Substitutions in a minibinder against DNA N-6-adenine-methyltransferase

The target is a DNA N-6-adenine-methyltransferase, an enzyme that methylates adenine in DNA.

Target sequence: MFSSANQAWCTRWTTFNSIQEQLGREYNLDPCCLEETAKCDNFLTPKQDMFTIKNPLQRFEKETEIQMFVNPEYGRNQRKFVEHVADWCEYDNVIADVLIPARTDTALFHDVILPRATGVYFIKGRITFGSNEYWEMLWEKEYLDNGKKNSLYQKHGKMSAAPFPSMIVSFGGDSDFEYGTLKLDKESYD

The site combines a helical stretch around F109 and H110, the adjoining loop through L114, P115 and A117, and strands bearing V120, F122 and Y179. Other loops contribute T104, D105, P165 and F177.

Starting binder, 66 residues: RKNYLSREQQIEKFIEAFGLFANEGNARDSIKKLQKYLKDYREIRAALGPETPDEEILKKLAERRQ

The binder meets this surface with its N-terminal loop and first two helices. Every structure and binding effect described here is computed, not measured.

The first mutant carries A17F in helix 1. Relative to the running best, here the starting design, it makes the predicted interaction weaker. Alanine sits against target F122 and Y179, whereas the phenylalanine mutant cannot be placed reliably on the target. There may be too little room for another ring. Alanine stays.

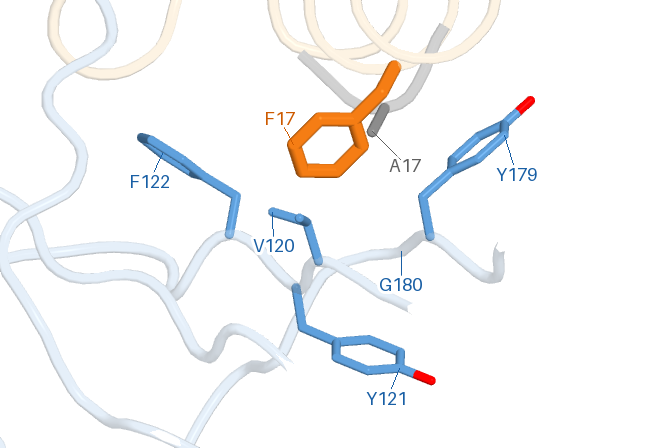
A17F near target F122 and Y179, with the old side chain in gray, the new one in orange and target residues in blue. Dashes in these pictures mark polar contacts in a single prediction; the discussion ignores those that don't recur across predictions.

The binder bearing S30Y in helix 2 is expected to engage the target about as tightly as the running best does. Serine touches target T104, and tyrosine reaches F109 and H110 as well. However, binder R7, Q10 and I11 lose their packing against target L114, which may cancel the gain. Serine stays.

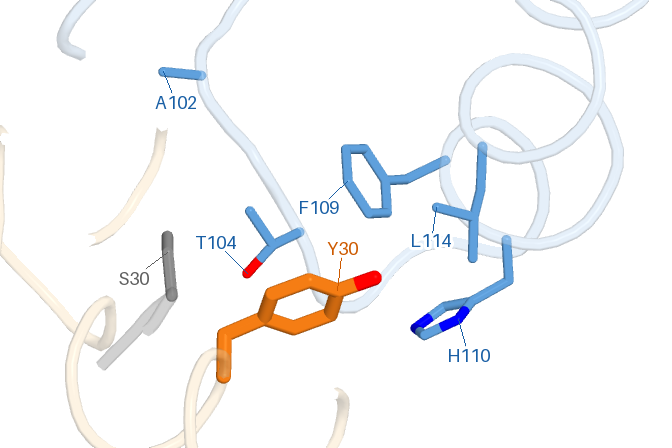
S30Y with target T104, F109 and H110.

Provided Y37H is present, the binder's hold is predicted to tighten. In helix 2, tyrosine lies against target H110 and L114, while histidine only grazes L114. Binder F14 gains contact with target A117, and binder S30 a hydrogen bond to target T104. Meanwhile binder R7 leaves target L114, and binder K33 loses its salt bridge to target D105. A smaller side chain may let the helices settle better. Y37H is carried forward.

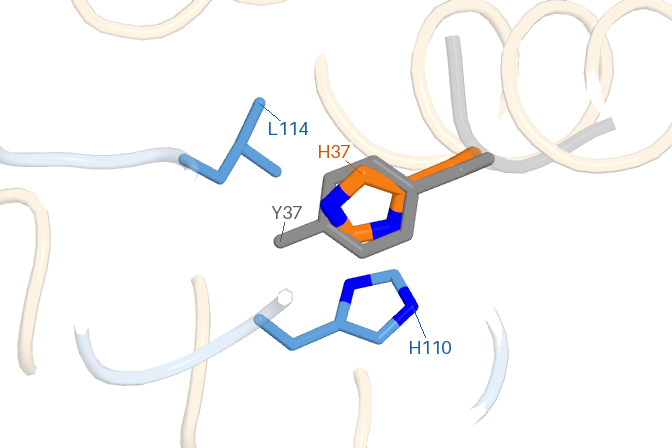
Y37H beside target H110 and L114.

With F21V in helix 1, the modelled association seems to improve. Both side chains rest on target F122, so the contacts do not explain the gain, though a compact hydrophobic group appears sufficient here. F21V joins the running best.

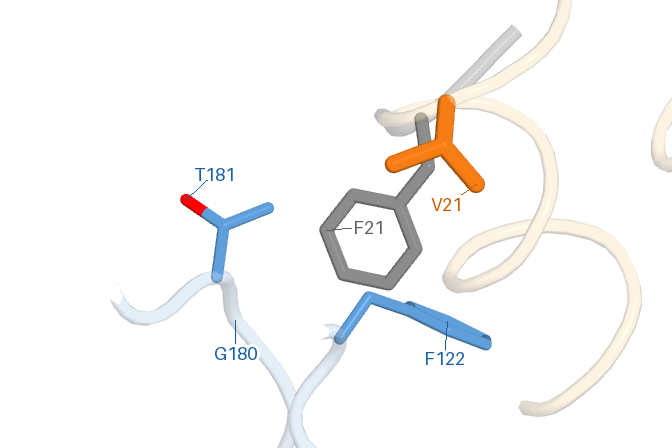
F21V near target F122, G180 and T181.

What F18M produces is essentially unaltered predicted binding. This helix 1 phenylalanine touches target T104, F109 and F122, and methionine keeps T104 and F122. Binder L34 picks up target T104 as binder S30 loses its hydrogen bond and packing there. A flexible hydrophobic chain can apparently stand in for the ring, but F18 is retained.

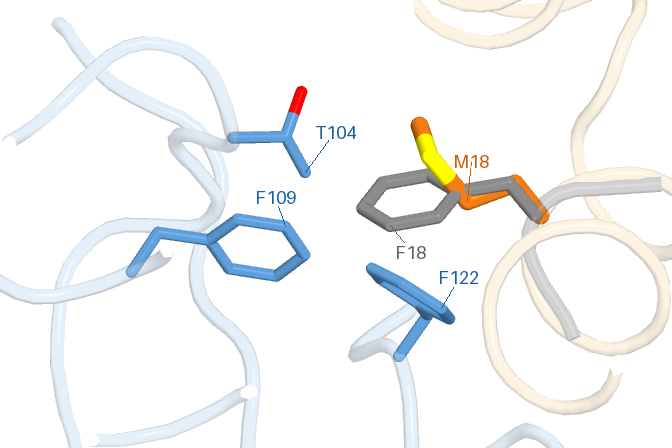
F18M among target T104, F109 and F122.

The binder with I11H and L20A should bind far less avidly than the running best, by prediction. In helix 1, I11 covers target L114, and L20 spans target Y179, G180 and T181. The mutant has no dependable bound arrangement. One substitution makes a hydrophobic contact more polar and the other shortens a side chain, so either could be responsible. Neither is kept.

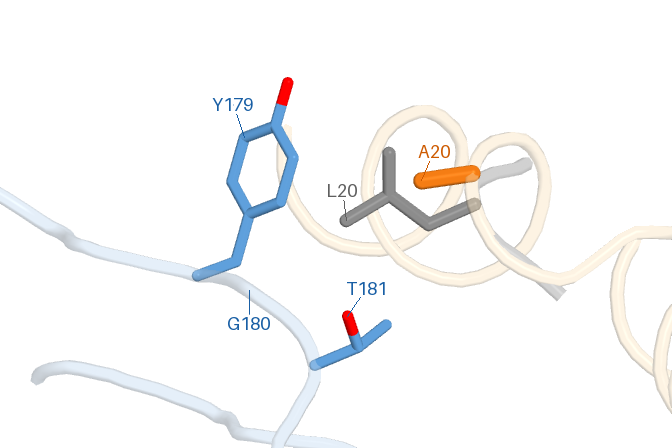
L20A beside target Y179, G180 and T181.

Relative to the running best, F14W makes the computed interaction stronger. From the middle of helix 1, both rings contact target F109, I113, L114, V120 and F177, but tryptophan trades A117 for M167. The larger ring probably fills this hydrophobic pocket more fully. Nearby, binder R7 regains target L114, and binder Q10 shifts its hydrogen bonding from the target backbone at L114 and A117 to P115. F14W is kept.

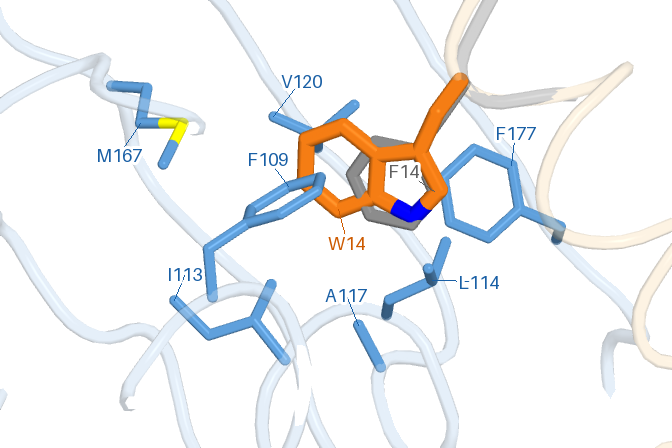
F14W among target F109, I113, L114, V120, M167 and F177.

The binder bearing A22G and S30G is predicted to engage the target much less tightly than the running best does. Binder position 22, in a loop, makes no lasting target contact in either form. In helix 2, glycine gives up serine's hydrogen bond to target T104 and most of its packing. The F18M mutant loses those contacts without penalty, so added backbone flexibility from the glycines may matter more. Both are dropped.

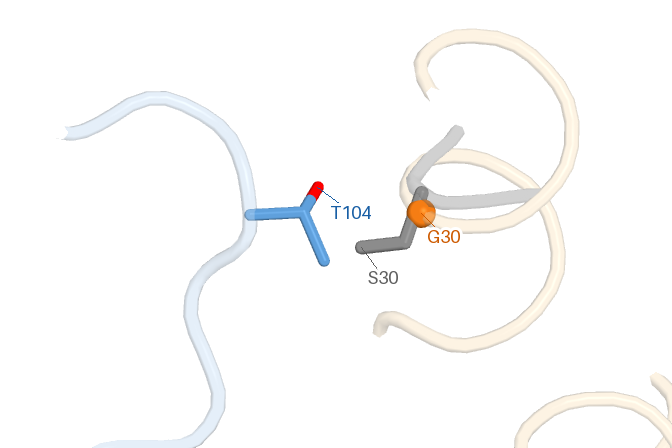
S30G next to target T104.

Provided N26Y is present, the binder's hold is expected to tighten. In the running best, this helix 2 asparagine has no stable partner on the target. Tyrosine reaches target A102 and P165, and its ring plausibly extends the interface over these small nonpolar side chains. N26Y is carried forward.

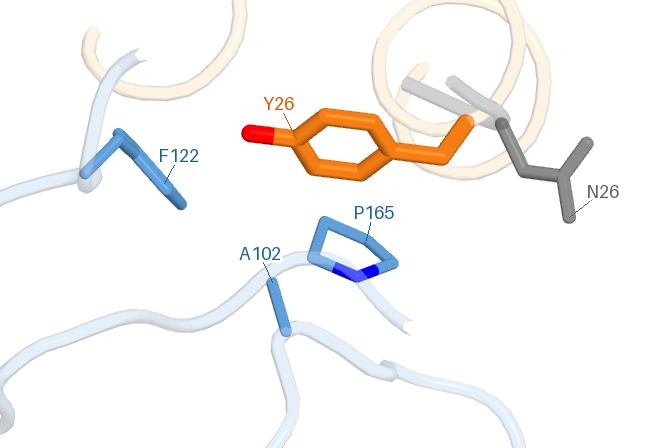
N26Y with target A102, F122 and P165.

With Y4H and A17F, the modelled association seems to deteriorate sharply. In the N-terminal loop, tyrosine only brushes target D176, while histidine hydrogen-bonds to it through its own backbone. F17 adds target V120 and Y121 to alanine's contacts, but binder F18 loses target F122 and binder H37 loses target H110. Crowding at position 17 would fit the result for A17F alone, although Y4H may contribute. Neither is adopted.

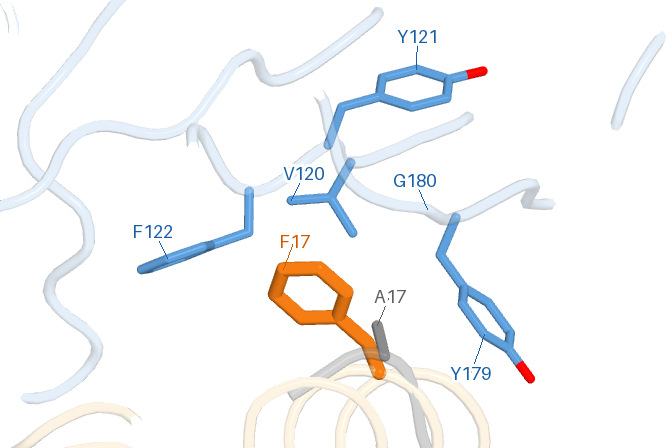
A17F, from the pair with Y4H, near target V120, Y121, F122 and Y179.

What K33I and H37T produce together in helix 2 is roughly unaltered predicted binding. Isoleucine replaces lysine's salt bridge to target D105 with simple packing on T104 and D105. Threonine scarcely reaches target H110, against which histidine rests. These contacts may be dispensable, or the two effects may offset each other. The running best is unchanged.

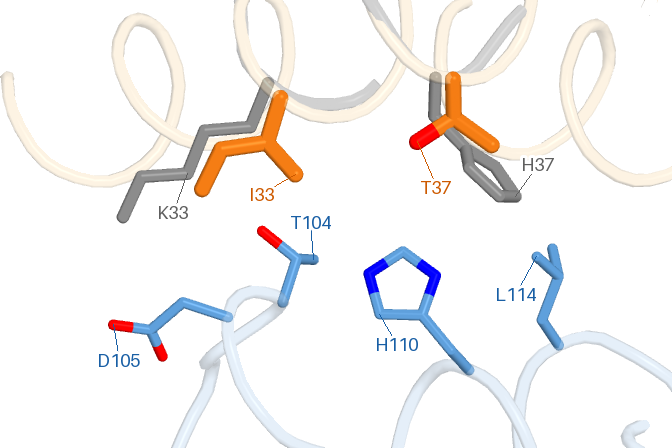
K33I and H37T with target T104, D105, H110 and L114.

The binder with R7L and H37T is expected to bind more avidly than the running best. In helix 1, arginine touches target L114 and P115, and leucine keeps only P115. T37 makes just glancing contact with target H110 and L114. Binder Q10 recovers hydrogen bonds to the target backbone at L114 and A117, while binder K33 loses its salt bridge. Better seating of helix 1 is a possible cause, but neither substitution is tested alone. Both are carried forward.

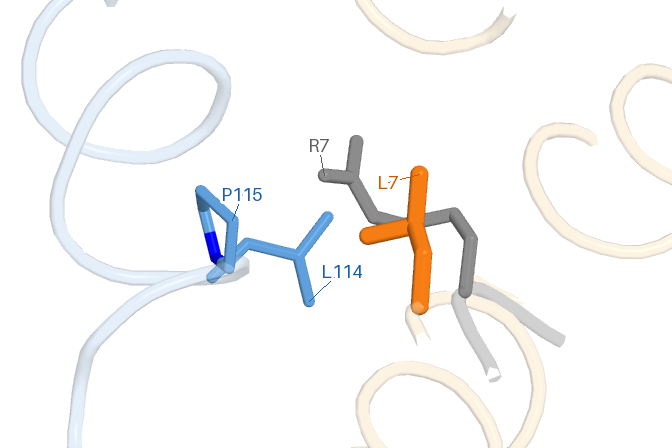
R7L beside target L114 and P115.

Relative to the running best, Q10N makes the predicted interaction neither clearly stronger nor weaker. Glutamine, in helix 1, hydrogen-bonds to the target backbone at L114, P115 and A117 and touches F177. The shorter asparagine keeps only the L114 bond. Binder L7 gains target L114 and the binder K33 salt bridge returns, perhaps compensating. Glutamine stays.

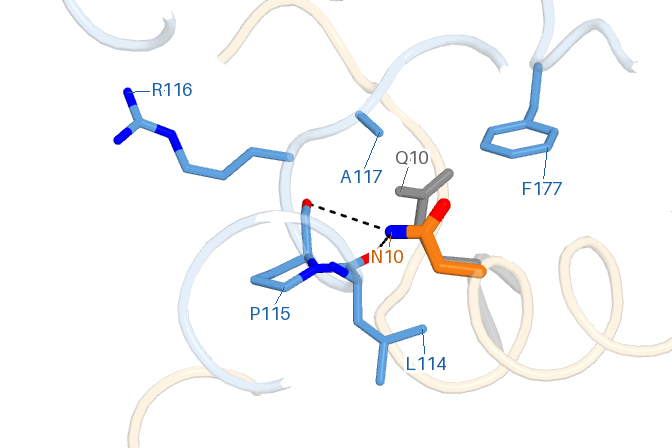
Q10N near target L114, P115, A117 and F177.

The binder bearing W14Q is computed to engage the target far less tightly than the running best does. Glutamine retains target F109, L114 and F177 but loses I113, V120 and M167. It probably underfills the pocket and puts a polar amide in nonpolar surroundings, consistent with the order of tryptophan, phenylalanine, then glutamine. Tryptophan stays.

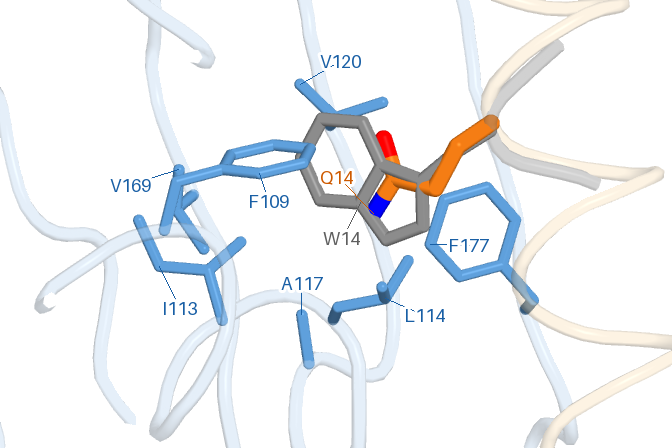
W14Q among target F109, I113, L114, V120 and F177.

Provided A17F and Y26M are present, the binder's hold is predicted to loosen greatly. F17 again adds target V120 and Y121, while binder F18 loses target F122 and binder L20 loses target T181. Methionine does not maintain tyrosine's contacts with target A102 and P165. Crowding and lost packing could both contribute. Neither substitution is kept.

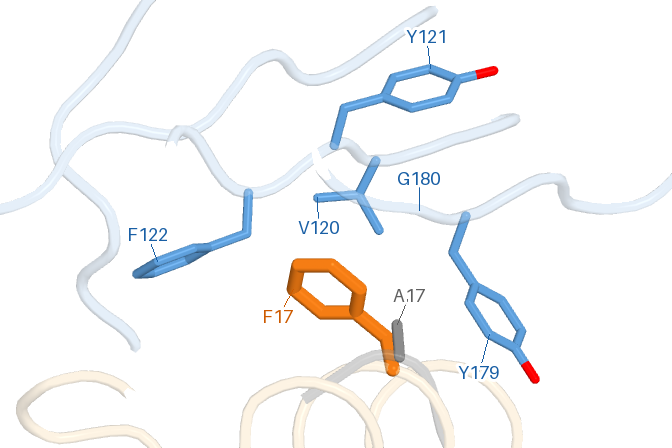
A17F, from the pair with Y26M, near target V120, Y121, F122 and Y179.

The best design overall differs from the start by R7L, F14W, F21V, N26Y and Y37T, and is predicted to bind far better.

Final sequence: RKNYLSLEQQIEKWIEAFGLVANEGYARDSIKKLQKTLKDYREIRAALGPETPDEEILKKLAERRQ

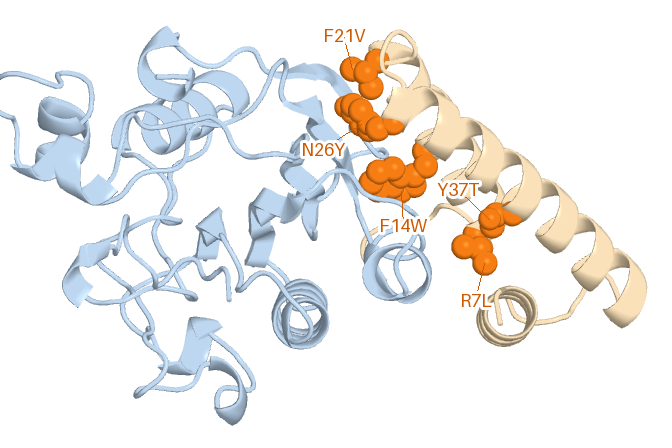
The final complex, with the target in pale blue, the binder in pale orange and side chains that differ from the start as orange spheres.

The predictions favor a hydrophobic face on binder helix 1, centered on a large aromatic at position 14. Tryptophan is the best residue tried in the pocket formed by target F109, I113, L114, V120, M167 and F177. Beside target F122, compact side chains do better, with alanine at binder position 17 and valine at 21, while 18 accepts phenylalanine or methionine. Binder I11 and L20 are best preserved, though they are tested only as a pair. An amide at binder position 10 supplies hydrogen bonds to the target loop backbone.

On helix 2, the predictions favor tyrosine at 26, against target A102 and P165, and something smaller than tyrosine at 37, with threonine doing well alongside leucine at 7 in helix 1. The salt bridge to target D105 appears optional. They disfavor phenylalanine at binder position 17, glutamine in the position 14 pocket, and glycines together at 22 and 30. A bulkier side chain seems to help only where it leaves the neighboring hydrophobic packing largely intact.